# Fitting a minibinder around a PhnB-like protein's acidic loop

A methionine sits among prolines and aspartates in a loop of this target, a PhnB-like domain-containing protein from Pseudomonadota. That greasy side chain in acidic surroundings marks a site that also takes in neighboring strands and short helices.

Target sequence: MKISHYLYFNGNCAEAMTFYAELLGGKLEIMTYAQIPSDPDMPPLSEADKTKVAHSQLMHNGERLLNASDSLPAFCSEGGFQPMQGFQVAINVDTLAEGERIFRALSEGGQVQMPFAETFWAKGFGIVTDRFGTPWQVNAELQSY

Starting minibinder, 65 residues: GELIFLTEKSKKVGDKRIILRKYIMDGTKYPLVIVRDKDGNELLVIIFILYPDGTFIQINVLFDN

Predicted complex (target, then binder):
Amino acid sequence: MKISHYLYFNGNCAEAMTFYAELLGGKLEIMTYAQIPSDPDMPPLSEADKTKVAHSQLMHNGERLLNASDSLPAFCSEGGFQPMQGFQVAINVDTLAEGERIFRALSEGGQVQMPFAETFWAKGFGIVTDRFGTPWQVNAELQSY
Amino acid sequence: GELIFLTEKSKKVGDKRIILRKYIMDGTKYPLVIVRDKDGNELLVIIFILYPDGTFIQINVLFDN
Repeated sequence: MKISHYLYFNGNCAEAMTFYAELLGGKLEIMTYAQIPSDPDMPPLSEADKTKVAHSQLMHNGERLLNASDSLPAFCSEGGFQPMQGFQVAINVDTLAEGERIFRALSEGGQVQMPFAETFWAKGFGIVTDRFGTPWQVNAELQSY
Repeated sequence: GELIFLTEKSKKVGDKRIILRKYIMDGTKYPLVIVRDKDGNELLVIIFILYPDGTFIQINVLFDN
């Protein structure tokens, strides 16, 4: 049995996943809707839709770290695209310096819910929603208590 | 109902082959986008479910080969 994450973006998936690949490492693969063979029975794609991500994945050591795509307008429900909510992507790292680097990068243009600071369970901990709308928690150097 | 094959076409993108395969079952069309590596392993399947009223659903299925 395997469990993995699948994230949905509102047109900025390629930018977000490129940023995560640069920040976290691993190998990024992206397929756009333009790369799908044309067919009259496919949902119609606007020129703006063709550059959107049909699927992407960030792989590290043969494992899926993240999977993501862009939602198409016709797929969205009555309320349109909904922000990511009700979950957090959790990053645990071994060093405070790595945690600080990651948290700072995720914070740029984002919304910080808990500033990165020492807690009784970790040398560094913070909560941030990044500029692409992805909610994160970051723990550096988890502690016994 | 039974799933009936209609047509298939493909193209190469880099070292991958992207295949559009179409099925129909009970009046509903299922265009599938199948992505294979150079060795023929399936990496991803994107399923479109096209309803007669013009609405659709997209489902991305991950393969762990």

Structures and binding changes all came from computer prediction, not from the bench.

In the starting model, the binder's strands met the target's loop from Ile36 to Pro43, offering lysines to its aspartates and hydrophobic side chains to Met42. The binder's tail reached the target's Tyr6 and Arg64. Each variant was built on the running best and compared with it.

## 1. K9E

Binding was evaluated for K9E, which was predicted to neither help nor hurt. The binder's Lys9 had rested against the target's Pro37, hydrogen-bonded to the Ser38 backbone and formed a salt bridge with Asp39. Glutamate kept none of this, so those contacts appeared dispensable. The starting design stayed the running best.

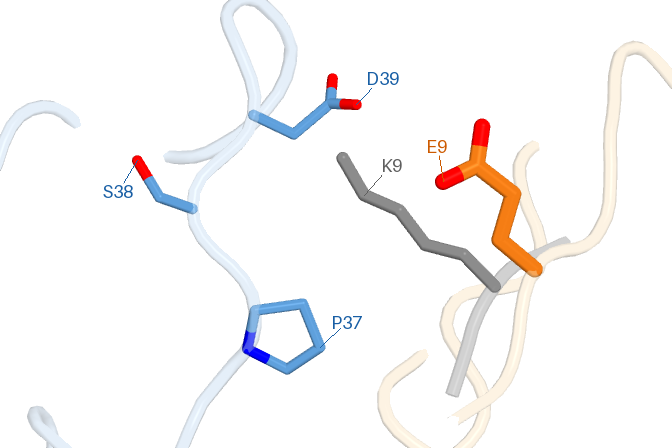
K9E beside the target's Pro37, Ser38 and Asp39, with the old side chain gray, the new one orange and target residues blue. Only one of the repeated predictions is pictured each time, with dashes for its possible hydrogen bonds; a bond that most other predictions lack is treated as absent in the text.

## 2. K9M/I18P/L43K

The K9M/I18P/L43K complex was predicted to bind less tightly than the running best, and its geometry was too uncertain to read. The binder's Ile18 had lain against the target's Met31 and Gln35, while Leu43 had no regular partner. Proline lacks the backbone NH that strands use for pairing, making I18P a plausible but unproven culprit.

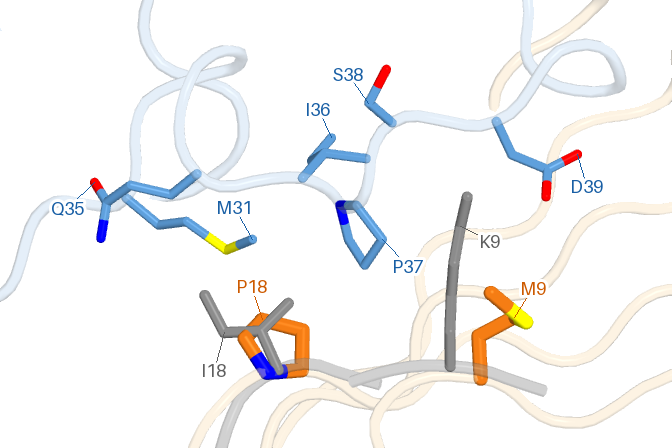
I18P and K9M near the target's Met31, Gln35, Pro37 and Asp39.

## 3. L43Q

L43Q came out likely to bind far more tightly, and became the running best. Where the binder's leucine had made no lasting contact, glutamine hydrogen-bonded to the target's Gln57. An amide probably suited that polar neighbor better than a hydrocarbon did.

The interface also shifted. The binder's Val33 took over from Val35 against the target's Met31, Val45 met the target's His55, and Phe56 reached the target's Met42.

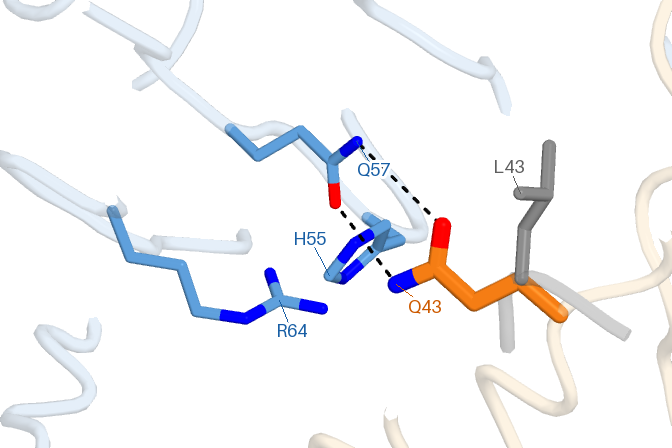
L43Q with the target's His55, Gln57 and Arg64.

## 4. T7N

The T7N replacement seemed to hurt predicted binding. The binder's Thr7 had only grazed the target's Asp39, and asparagine found no partner. Farther away, the binder's Val33 and Val45 lost the target's Met31 and His55. Threonine favors strands more than asparagine does, so the cost may have been structural.

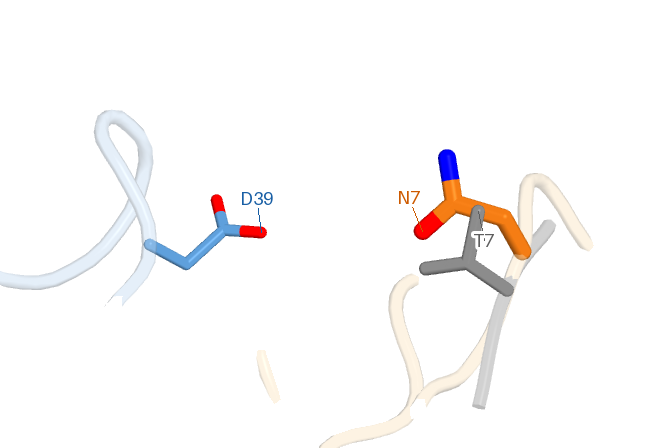
T7N near the target's Asp39.

## 5. K11N

When binding was evaluated for K11N, the prediction hardly moved. The binder's Lys11 had hydrogen-bonded to the target's Ala34 backbone and leaned on Gln35 and Pro37. Asparagine bonded to the Gln35 backbone instead and still touched Pro37, suggesting that a short, neutral side chain could do the job. The running best remained L43Q.

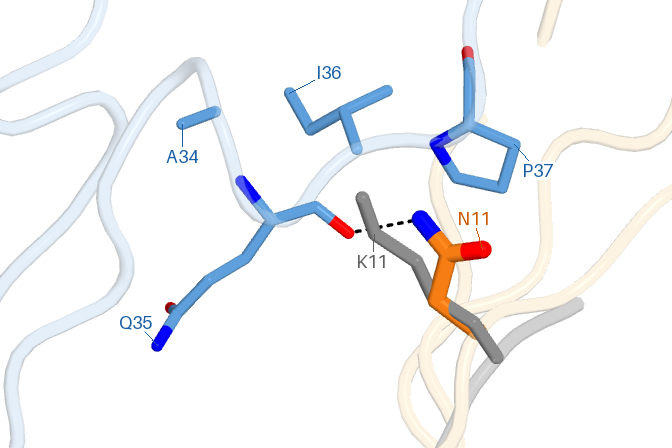
K11N alongside the target's Ala34, Gln35 and Pro37.

## 6. F63Y

The F63Y complex was modelled as looser than the running best. The binder's Phe63, in the tail, had no consistent contact, whereas tyrosine made a backbone hydrogen bond to the target's Arg64. However, the binder's Val33 and Val45 again left the target's Met31 and His55, which may have outweighed the new bond.

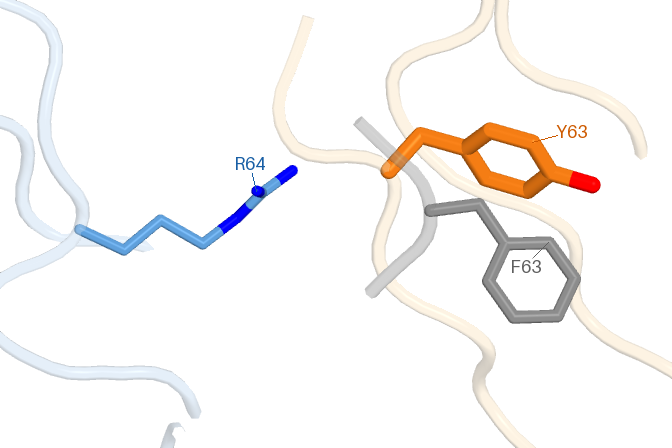
F63Y next to the target's Arg64.

## 7. L20D/F48N/L62V

For L20D/F48N/L62V, the forecast was far weaker binding, with no dependable placement of the binder. Its Leu20 had touched the target's Pro37 and Asp39, Phe48 had covered Ile36, Met42 and Phe75, and Leu62 had met Tyr6, Arg64 and Asn67. An acid beside an aspartate, a lost ring and a shorter side chain could each have contributed.

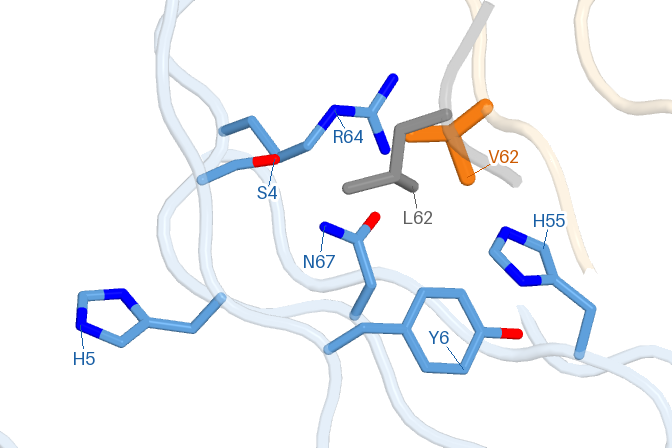
L62V among the target's Tyr6, Arg64 and Asn67.

## 8. K11R/F48Y/L50N

K11R/F48Y/L50N seemed to hurt badly in the model. The binder's Arg11 stayed against the target's Gln35 and Pro37 but lacked the bond to Ala34. Tyr48 kept the target's Met42 and reached Pro43, while losing Ile36 and Phe75. Asn50 merely brushed the target's Asp41, where leucine had rested. Added polarity around a hydrophobic patch may have been the problem, though no replacement was isolated.

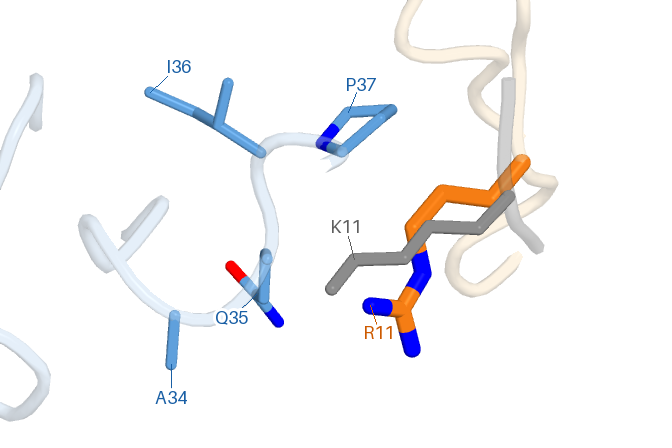
K11R by the target's Ala34, Gln35 and Pro37.

## 9. K9R/L50D/I57Y

Evaluation of K9R/L50D/I57Y pointed to a large drop in predicted binding. The binder's Arg9 gave up lysine's bonds to the target's Ser38 and Asp39, and position 57 made no firm contact before or after. Asp50 lost leucine's contact with the target's Asp41, as did the binder's Lys29. Since position 9 had tolerated glutamate earlier, repulsion between Asp50 and the acidic loop was a reasonable suspect.

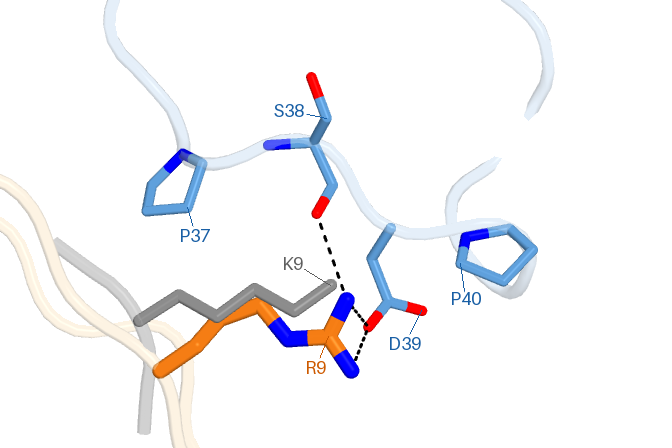
K9R facing the target's Pro37, Ser38 and Asp39.

## 10. P31L/R36L/F63P

The P31L/R36L/F63P complex was expected to bind about as tightly as the running best, and was not kept. The binder's Leu31 retained proline's contact with the target's Met42 and added Asp39. Position 36 stayed off the interface, Pro63 skimmed the target's Arg64, and the binder's Asp64 lost its salt bridge to that arginine. Gains and losses may have cancelled.

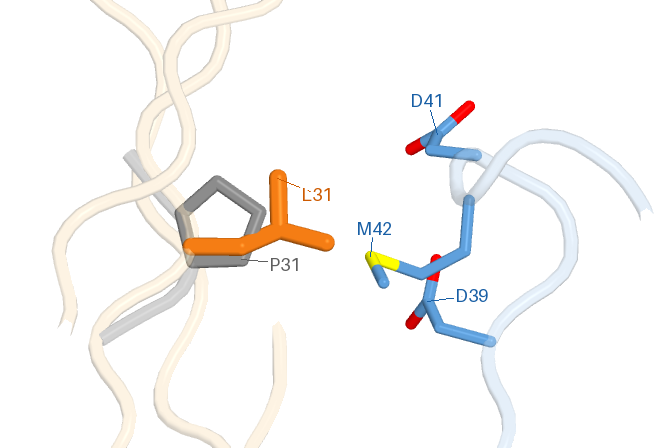
P31L against the target's Asp39, Asp41 and Met42.

## 11. V13L

V13L left the binder likely looser than the running best, according to the model. Valine and leucine both touched the target's Gln35, so the local contact explained little. Once more, the binder's Val33 and Val45 parted from the target's Met31 and His55. Valine, branched close to the backbone, may have supported the strand better.

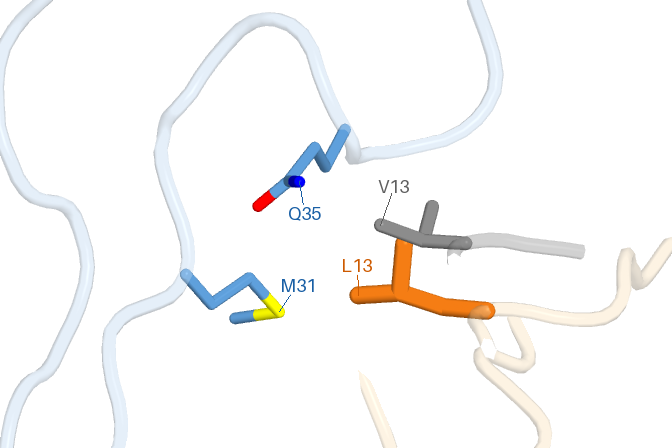
V13L near the target's Met31 and Gln35.

## 12. Q58Y

The Q58Y replacement appeared to weaken computed binding. The binder's Gln58 had hydrogen-bonded to the target's Tyr33 and nestled against both Tyr33 and Phe75. Tyrosine preserved the bond and the Phe75 contact but no longer lay against Tyr33, and the binder's Phe56 lost the target's Met42. A rigid ring perhaps fitted less well than a flexible amide.

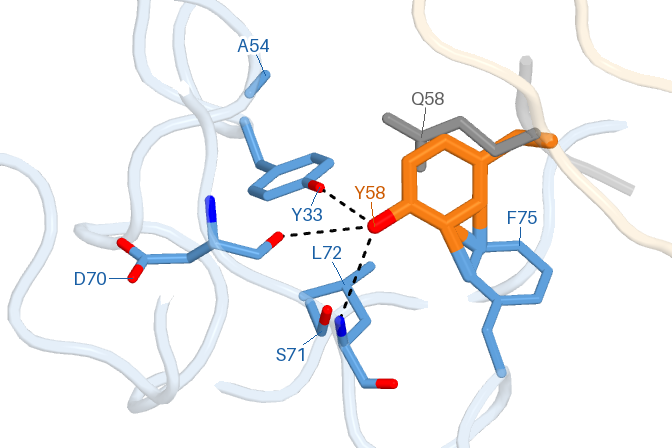
Q58Y with the target's Tyr33, Ala54 and Phe75.

## 13. K22S

Binding was evaluated for K22S, which lowered the predicted affinity. The binder's Lys22 had formed salt bridges with the target's Asp39 and Asp41. Serine, short and uncharged, scarcely reached either, and the binder's Phe56 again lost the target's Met42. Unlike the lysine at position 9, this one seemed to earn its place.

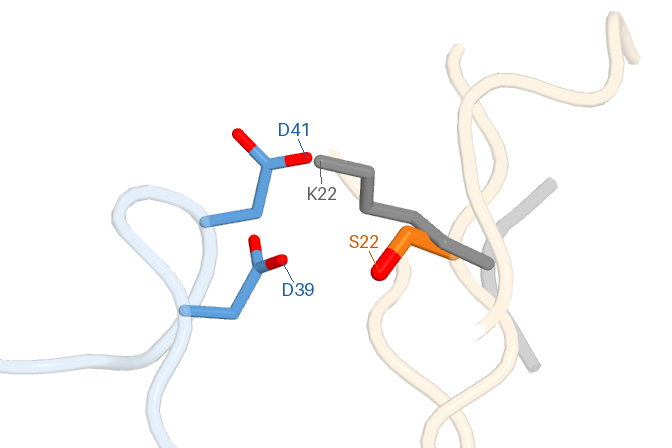
K22S opposite the target's Asp39 and Asp41.

## 14. K11F/L62N/D64E

The K11F/L62N/D64E complex was predicted to be far looser, with no trustworthy arrangement to inspect. Phenylalanine could not supply the binder's side-chain hydrogen bond at position 11, and asparagine removed a hydrophobic partner for the target's Tyr6. Glutamate preserved the charge with which the binder's Asp64 had engaged the target's Lys2 and Arg64. The blame could not be divided.

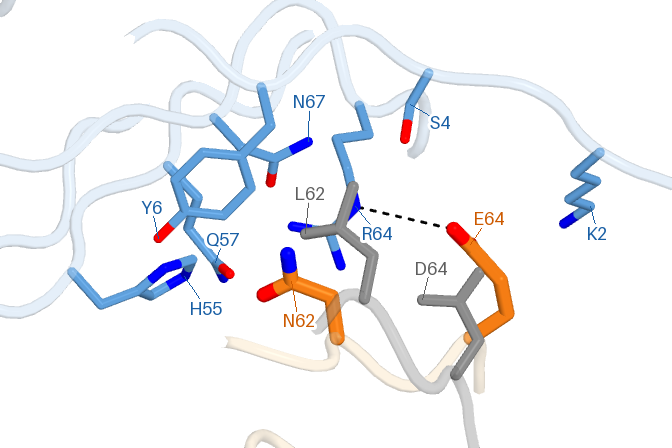
L62N and D64E near the target's Lys2, Tyr6, Arg64 and Asn67.

## 15. K11N/P31F/D64E

K11N/P31F/D64E emerged as likely tighter in the model, and joined L43Q in the new running best. The binder's Phe31 spread across the target's Asp39, Asp41 and Met42, where proline had reached only Met42. Asn11 bonded to the target's Gln35 backbone. Glu64 kept the salt bridge to the target's Arg64, though it now only touched Lys2.

K11N had been neutral alone, so broader coverage of the loop by the ring was an attractive explanation. Neither P31F nor D64E was tried singly, however.

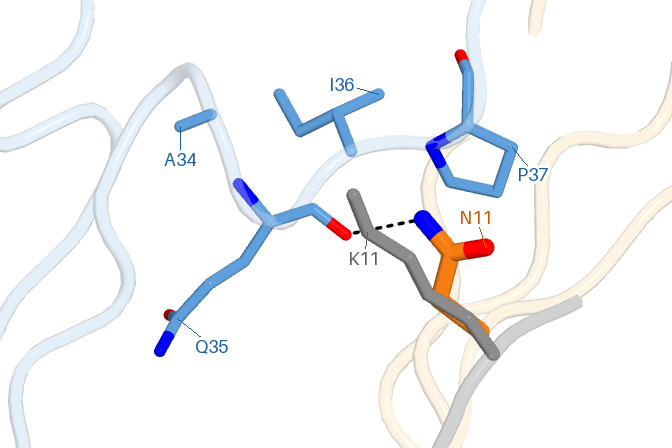
K11N beside the target's Ala34, Gln35 and Pro37.

## 16. F31Y

The F31Y replacement seemed to do nothing to predicted binding, and phenylalanine stayed. The binder's tyrosine still touched the target's Asp39 and Met42, gaining a hydrogen bond to Asp39 while losing contact with Asp41. It looked like an even trade.

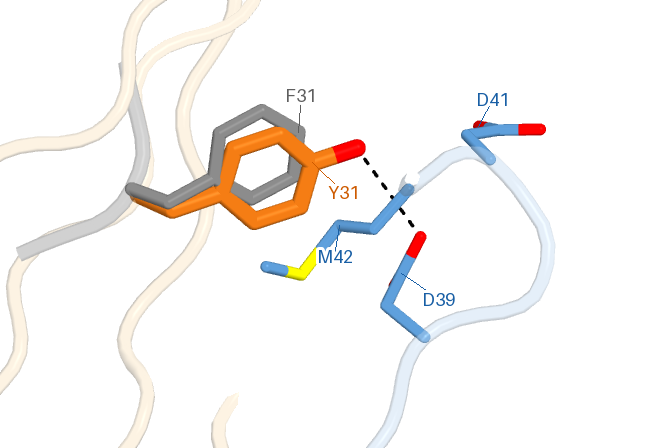
F31Y over the target's Asp39, Asp41 and Met42.

## 17. S10F

Binding was evaluated for S10F and came out about the same in the prediction. Serine and phenylalanine at this binder position both made only glancing contact with the target's Pro37, so the extra bulk apparently found little to grip. The binder's Lys9 regained a salt bridge with the target's Asp39, to no evident benefit. Serine was retained.

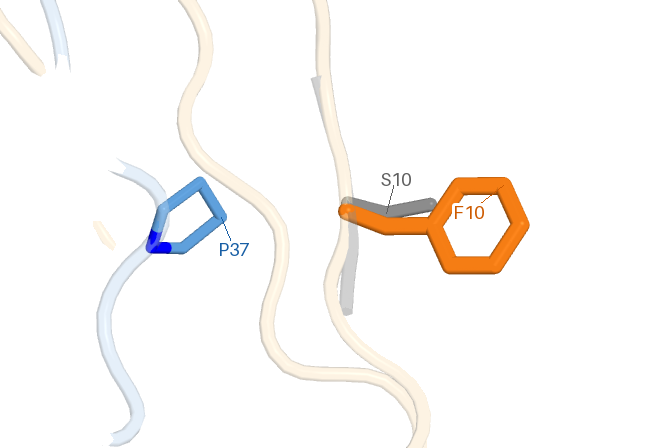
S10F near the target's Pro37.

## What this target wants

The best design overall was variant 15, carrying K11N/P31F/L43Q/D64E. It had a confidently modelled interface and was predicted to bind far better than the start.

Final sequence: GELIFLTEKSNKVGDKRIILRKYIMDGTKYFLVIVRDKDGNEQLVIIFILYPDGTFIQINVLFEN

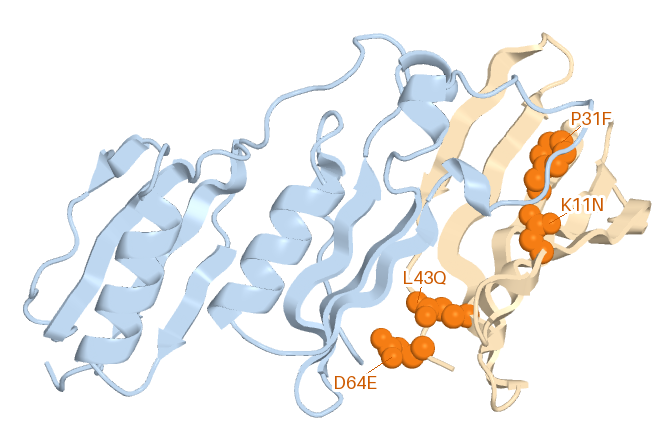
The final complex, with the target pale blue, the binder pale orange and side chains that differ from the start as orange spheres.

The predictions favored hydrophobic cover for the target's Ile36, Met42 and Phe75, supplied by binder Leu20, Phe48 and Phe56, with phenylalanine or tyrosine at position 31. They favored a long, positive side chain at binder position 22 for the target's Asp39 and Asp41. Binder positions 9 and 10 were more forgiving.

Glutamine was the preferred side chain at binder position 43, facing the target's Gln57, and at 58, facing Tyr33. Lysine or asparagine served at binder position 11. In the final model, the binder's Asn60 and Leu62 met the target's Tyr6, and an acid at position 64 paired with its Arg64.

The predictions argued against replacing binder Thr7 with asparagine, Val13 with leucine or Phe63 with tyrosine, each of which cost contacts with the target's Met31 and His55. On weaker evidence, from combined replacements only, they also discouraged proline at binder position 18, acids at 20 or 50, polar groups at 48, and giving up Leu62.